Changing a minibinder against a YchJ family protein

A tyrosine on one strand of the target, a YchJ family protein from Alteromonadaceae, offers a binder both a ring to lean on and a hydroxyl for hydrogen bonding. Around it lie methionines, charged side chains and a helical stretch.

Target sequence: MNKSISLDSTTDKANHNINQNSRSTLPCPCKSQASFERCCQPLLKGEKPTGSAEALMRSRYSAYCIGDYAYIAHTYSERARIEQNITAEALRESAGTTIWLHLSIVEASQDTVEFKAFSKEKATVYCMHERSYFVKENEQWRYDSGDMLGDSGRLKIKRNDACICENGKKFKHCCERR

Starting binder, a helical minibinder of 78 residues: SEERLFRALFRHQLNIFRYEMRYMDMDVLDEKADRFLRGQLKRALGEEEADSEETRRLRRRLLRAFRREVRRVRREQQ

Modelled complex:
């Protein structure tokens, strides 16, 4: 019996697209300040190419937020897919408990994006600070590899601190409740 | 051997976990690894056998091997 719900079909893609449509006018999960339909949604649906390494990175973050692990697996470089044998099922099983809280882009160049992704596991908030490297394969951007930077780890944030979302709310009224 | 089985089941998941293994708390990593093992064993054995006591003992042993690997990776980042 297969526990993965998104491994291997056009039907899975269509179902994800249908679920995505209920979010179309909401802010994009990638925190670009545009709506989902004007930012990552067309990329996730395959209606537009990513156009840049940063656009791909943001779309992969959005995919994690909405559980589109097929998109994440598909957008690894061929070298990374072969070497790591990445599947949507494996990604879902490892990342399915993660609540993604916020994304900040530190620096972006043509083929490199440095970012901080903030997540929560149970009550603990983590920061992943990564410098990611991207390649083009057949004119399509793909995620190839990354370096985790040394300040990654548990983020000590108190209930009355400003939330990492930078939305003007205290943590206890924002990400703590998620 | 137990190590060989660990490597066969976790070979590709270790690459997916490679960053989390360096910065997340061990109890969170245990839960993620256990979720992965449950899925793999359910696919291989079916739901009933995946919940057997023999399979639960196997999962505990494999999680112990996983914790050793996490500690090894963290030592290398020092």

All structures here are modeled, so every effect on binding is a prediction rather than a measurement. Each variant is compared with the parent sequence, the best design up to that point. Changes are always in the binder, and target residues are marked as such.

1. Q: What do M24L, V28R and K32W do together? A: The variant is predicted to bind far more weakly. In the parent sequence, Met24 and Val28 rest against the target's Glu121, and Lys32 forms a salt bridge to it. Tryptophan cannot keep that charge pair, but the variant has no reliable pose to show which change matters.

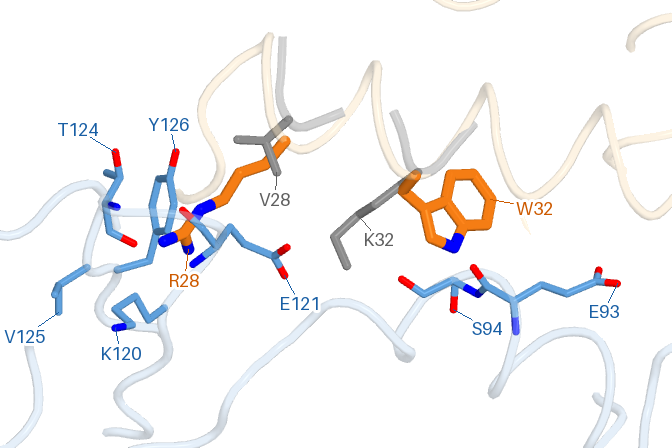
K32W and V28R, overlaid on the earlier pose near target Ser94, Glu121 and Tyr126, with old side chains gray, new ones orange and target residues blue. Throughout, dashed lines are the polar contacts of just the one model drawn; some don't hold up in repeat predictions, and the text doesn't count them.

2. Q: How do H12D, D25V and K32T fare? A: Predicted binding is much weaker, with no dependable placement. His12 normally hydrogen bonds to the target's Gln84 and Asn85, while Asp25 bonds to its Tyr126 and pairs with its Arg154. Replacing these along with Lys32 probably removes too many polar anchors.

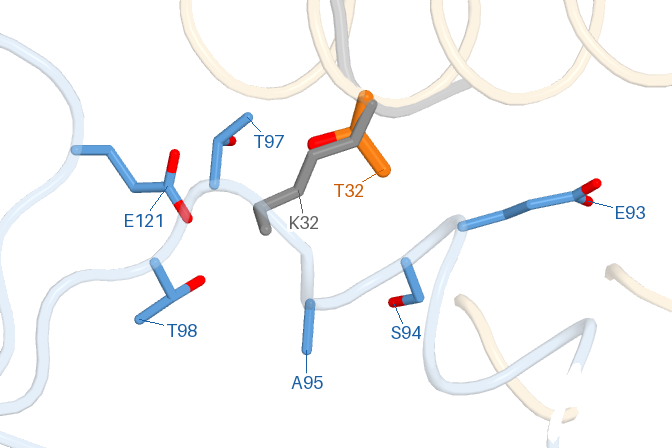
K32T near target Ser94, Thr98 and Glu121.

3. Q: What about N15H, V28W and R35S? A: This variant is expected to bind more weakly. The original residues touch the target's Gln84, Glu121 and Glu93, respectively. Tryptophan may crowd the interface and serine may fall short, but the pose is too uncertain to tell.

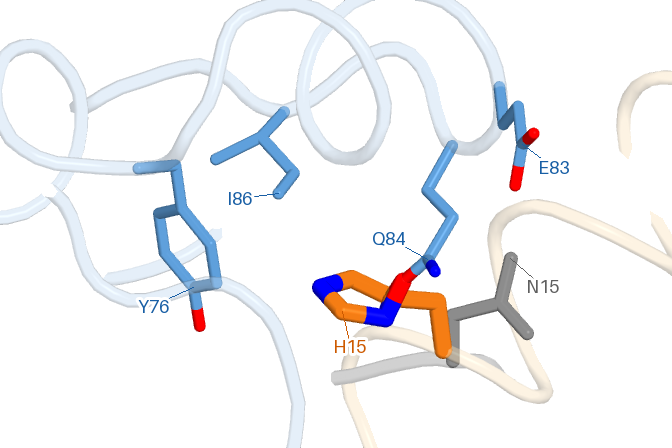
N15H near target Glu83 and Gln84.

4. Q: What happens with Y23E, on the first helix? A: The binder is predicted to bind far more tightly, and this becomes the parent sequence. Tyr23 lies against the target's Tyr126, Met128, Met148, Ser152 and Gly153, and glutamate keeps only the last three. Lys32 also gains packing against target Glu121. A slimmer, polar side chain may let the binder settle better, though the contacts do not fully explain the gain.

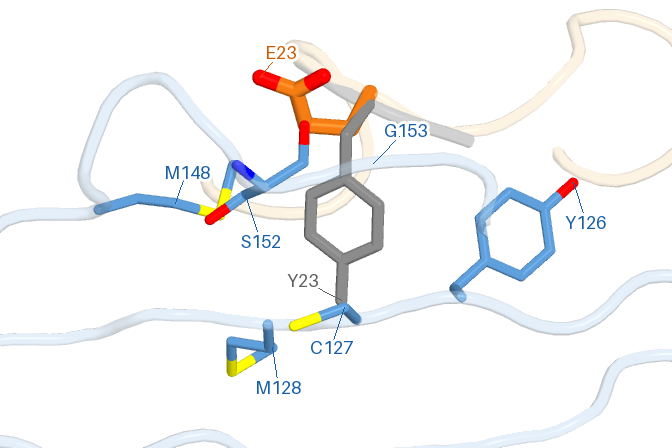
Y23E among target Tyr126, Met128, Met148, Ser152 and Gly153.

5. Q: What follows from I16D, D25E and R35K? A: Much weaker binding is predicted, without a trustworthy pose. I16D puts a charge where isoleucine meets the target's Ala90. The other changes preserve charge but alter reach, which could disturb the bonds from Asp25 to target Tyr126 and from Arg35 to the backbone of target Glu93.

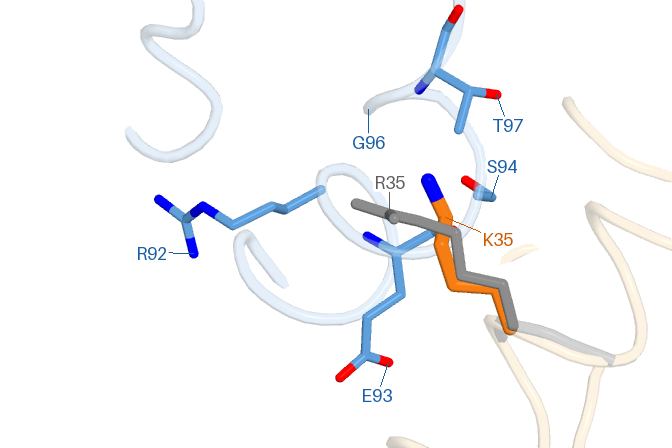
R35K, overlaid on the earlier pose near target Glu93 and Thr97.

6. Q: How does the binder respond to N15S, R18N and V28I? A: It is predicted to bind far more weakly. Ser15 adds a hydrogen bond to the target's Gln84, Asn18 only grazes its Met148, and Ile28 reaches its Tyr126. His12, however, loses its hold on target Asn85, which may outweigh the new contacts.

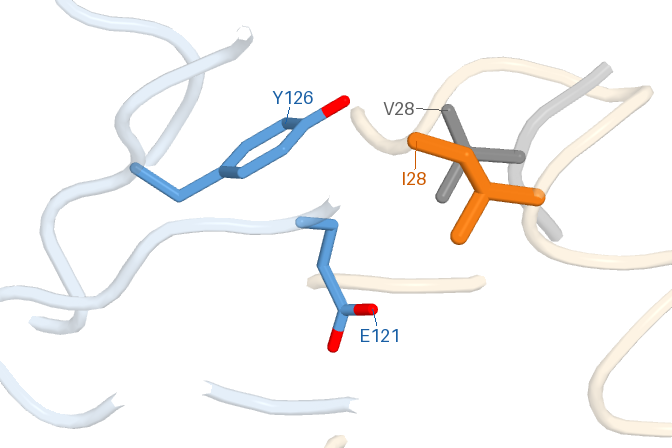
V28I beside target Glu121 and Tyr126.

7. Q: What do R22N, D25Y and E31Q bring? A: The model predicts much weaker binding and cannot place the binder with confidence. Arg22 has no steady contact to lose. Asp25 and Glu31, though, pair with the target's Arg154 and Lys122, and neutral replacements cannot form those salt bridges.

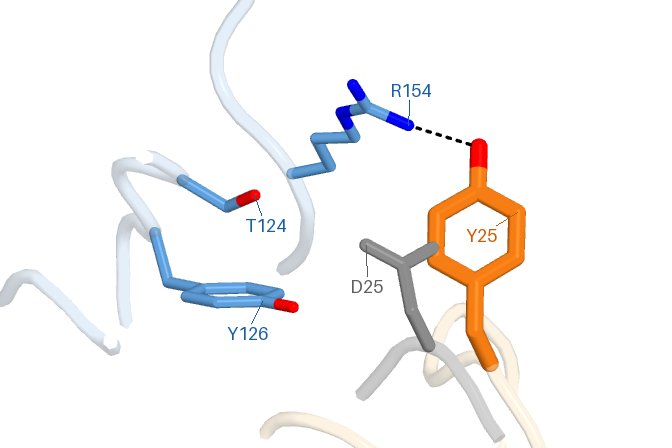
D25Y near target Tyr126 and Arg154.

8. Q: What does N15D do alone? A: The variant is expected to bind far more weakly. Aspartate still touches the target's Gln84, but hydrogen bonds disappear from His12 to target Asn85 and from Tyr19 to target Gly146. The new negative charge may be unwelcome near the target's Glu83.

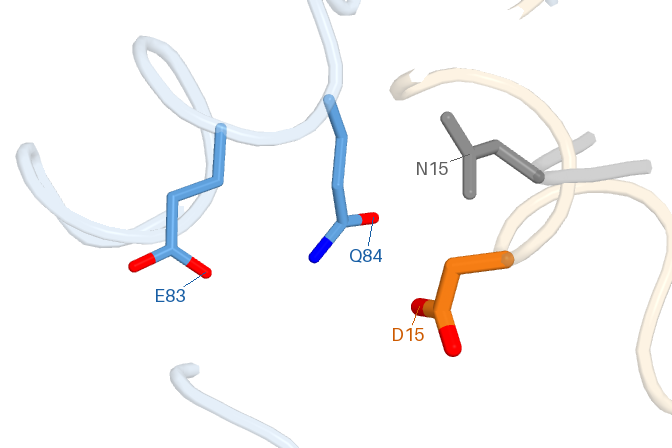
N15D beside target Glu83 and Gln84.

9. Q: And D30E, on the second helix? A: Computed binding is much weaker. Neither side chain steadily touches the target, yet His12 leaves the target's Asn85 and packs against its Ala90. The effect seems indirect, and the contacts do not reveal its cause.

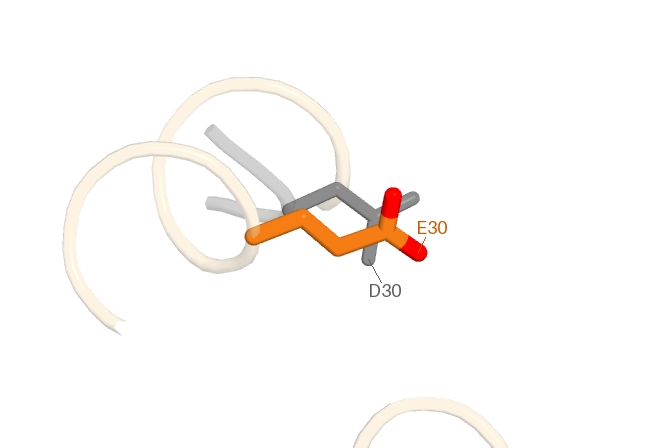
D30E, with no target residue close enough to draw.

10. Q: What comes of Y19F, V28I and L45V? A: This variant is predicted to bind more tightly and becomes the parent sequence. Tyr19 hydrogen bonds to the target's Tyr143 and Gly146, whereas Phe19 gives up those bonds and lies against its Met128 and Met148. Ile28 adds contact with target Tyr126, and Val45 stays off the interface. Better hydrophobic packing is a plausible reason, but no change is isolated, and V28I also appears in the weaker variant 6.

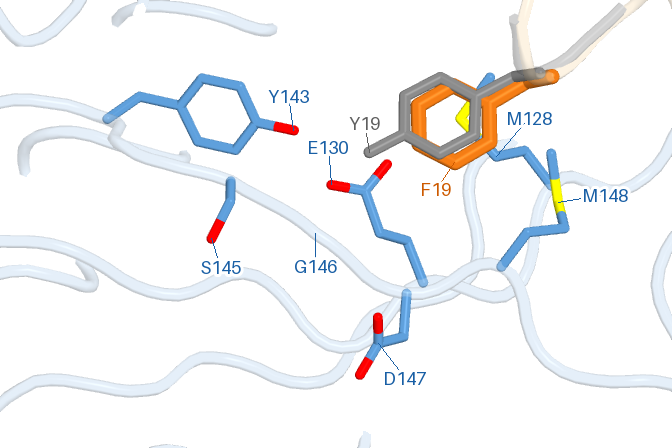
Y19F near target Met128, Tyr143, Gly146 and Met148.

11. Q: What is the effect of F17M? A: The prediction is for far weaker binding. Methionine still touches the target's Ser94, but Ile16 no longer does, and His12 loses a hydrogen bond to target Asn85. The rigid ring may brace the first helix better than a flexible chain.

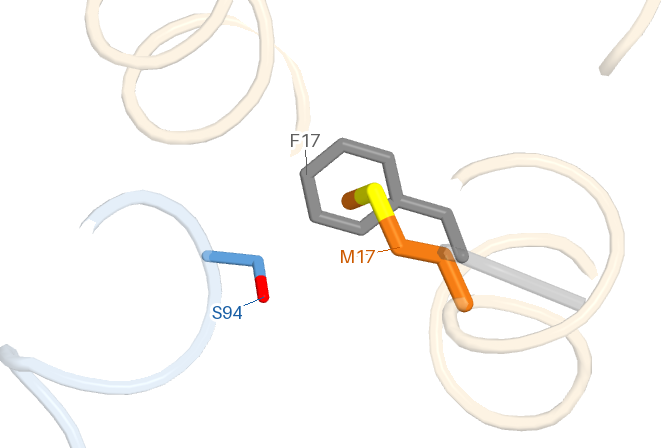
F17M beside target Ser94.

12. Q: How does E31Q fare by itself? A: It is predicted to bind much more weakly. The salt bridge to the target's Lys122 becomes a neutral hydrogen bond, and His12 lets go of target Asn85. Since the two side chains are alike in size, the charge probably matters.

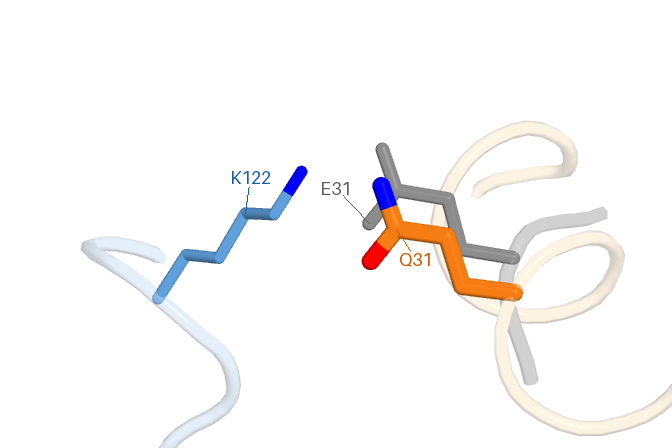
E31Q beside target Lys122.

13. Q: What do R4E, N15D and R43L do? A: Together they give far weaker predicted binding. Position 4 makes no steady contact, and Asp15 stays on the target's Gln84. Leu43 loses arginine's packing on target Glu89 and its salt bridge to target Glu93, while His12 shifts away from target Asn85.

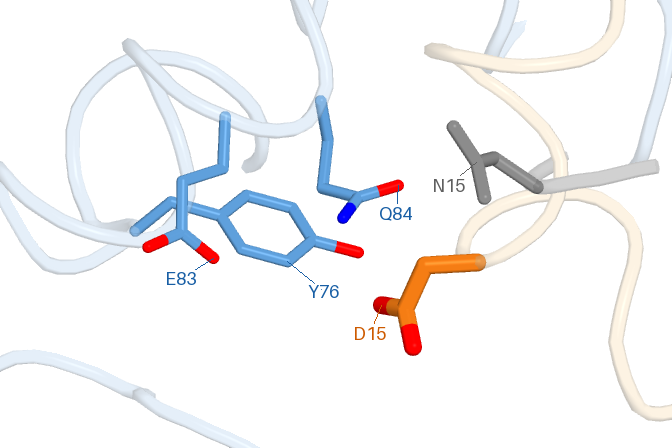
N15D near target Tyr76, Glu83 and Gln84.

14. Q: What if N15D and R43L come with D30E? A: The variant is expected to bind much more weakly. Asp15 keeps its contact and Glu30 has none, while both Arg43 and Gln40 lose their links to the target's Glu93. N15D and D30E each fare poorly alone, so the share due to R43L is unclear.

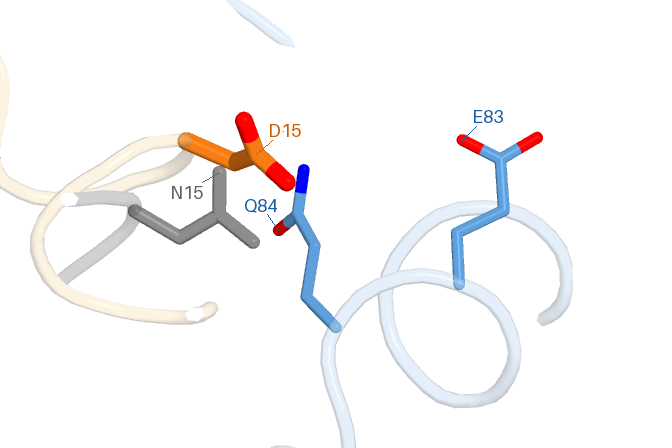
N15D next to target Glu83 and Gln84.

15. Q: What does N15D alone do in the current parent sequence? A: Predicted binding is again far weaker. Contact with the target's Gln84 persists, but His12 loses its hydrogen bonds to target Asn85. The repeat supports the inference that an acid suits this spot poorly.

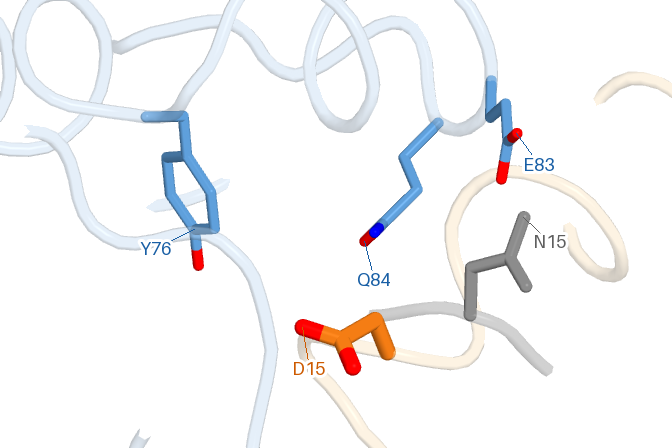
N15D with target Tyr76, Glu83 and Gln84.

16. Q: How do F10L, F17M and V73I fare? A: The binder is predicted to bind more weakly. Positions 10 and 73 make no steady target contact, and Met17 stays on the target's Ser94. As with F17M alone, Ile16 leaves that serine and His12 loses a bond to target Asn85.

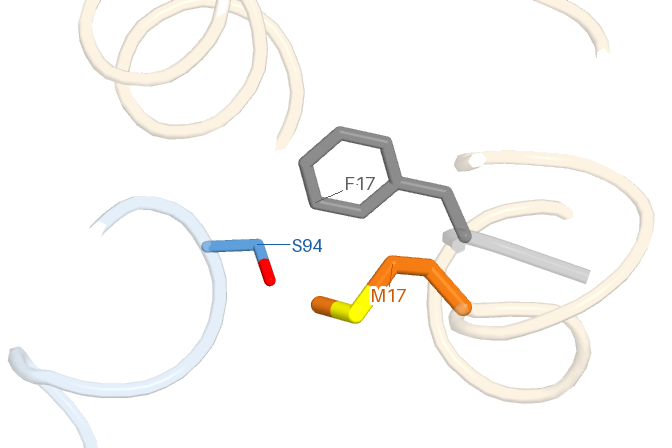
F17M next to target Ser94.

17. Q: What does D30E alone do in the current parent sequence? A: Much weaker binding is computed. Position 30 remains off the interface, while His12 trades the target's Asn85 for its Ala90 and Ser94. Why this distant change moves the histidine is unexplained.

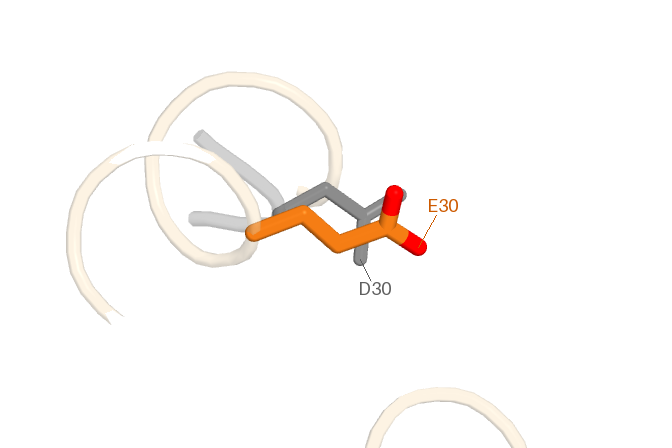
D30E, with no target residue near enough to show.

18. Q: What results from S1G, F17M and R43L? A: The variant is predicted to bind far more weakly. Position 1 has no steady contact, Met17 only brushes the target's Ser94, and Leu43 gives up the salt bridge to its Glu93. Hydrogen bonds from His12 to the backbone of target Asn85 and from Lys32 to target Thr98 also go, suggesting that both helices loosen.

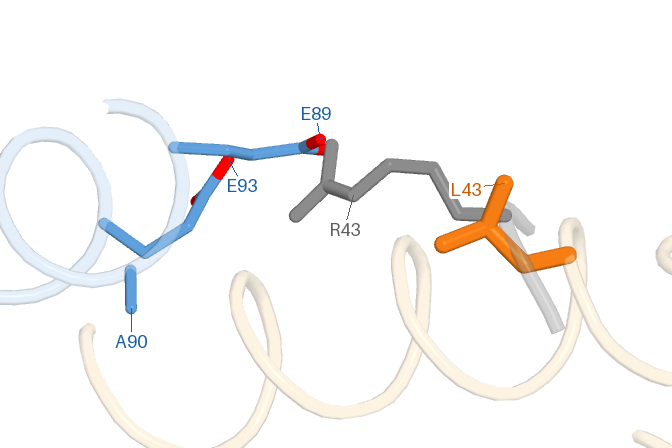
R43L near target Glu89, Ala90 and Glu93.

The best design overall is variant 10, which carries Y23E, Y19F, V28I and L45V. Its modeled interface is confident, and it is predicted to bind far more tightly than the starting binder.

Final sequence: SEERLFRALFRHQLNIFRFEMREMDMDILDEKADRFLRGQLKRAVGEEEADSEETRRLRRRLLRAFRREVRRVRREQQ

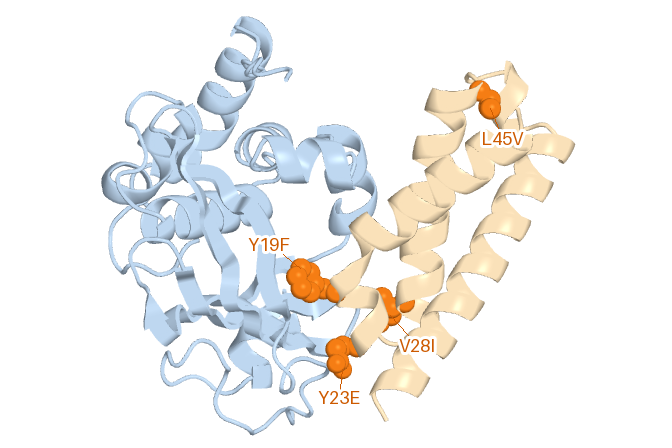
The whole final complex, with the target pale blue, the binder pale orange and side chains that differ from the start as orange spheres.

For this target, the predictions favor a hydrophobic center ringed by matched charges. Binder Phe19 covers the target's Met128 and Met148, and binder Met24 and Ile28 lie against its Tyr126 and Glu121. At position 23, glutamate is strongly preferred to tyrosine. Around this center, binder acids Asp25 and Glu31 meet the target's Arg154 and Lys122, while binder bases Lys32 and Arg43 meet its Glu121 and Glu93. Of these four, only Glu31 is tested alone.

On the first helix, the predictions favor neutral Asn15, aromatic Phe17, and His12 bonded to the target's Asn85. Every weaker variant with a reliable pose loses at least one of those histidine bonds, though that may be a symptom rather than a cause. The changes to avoid are aspartate at 15, methionine at 17, neutralizing Glu31, and lengthening Asp30 to glutamate, even though that position makes no steady contact with the target.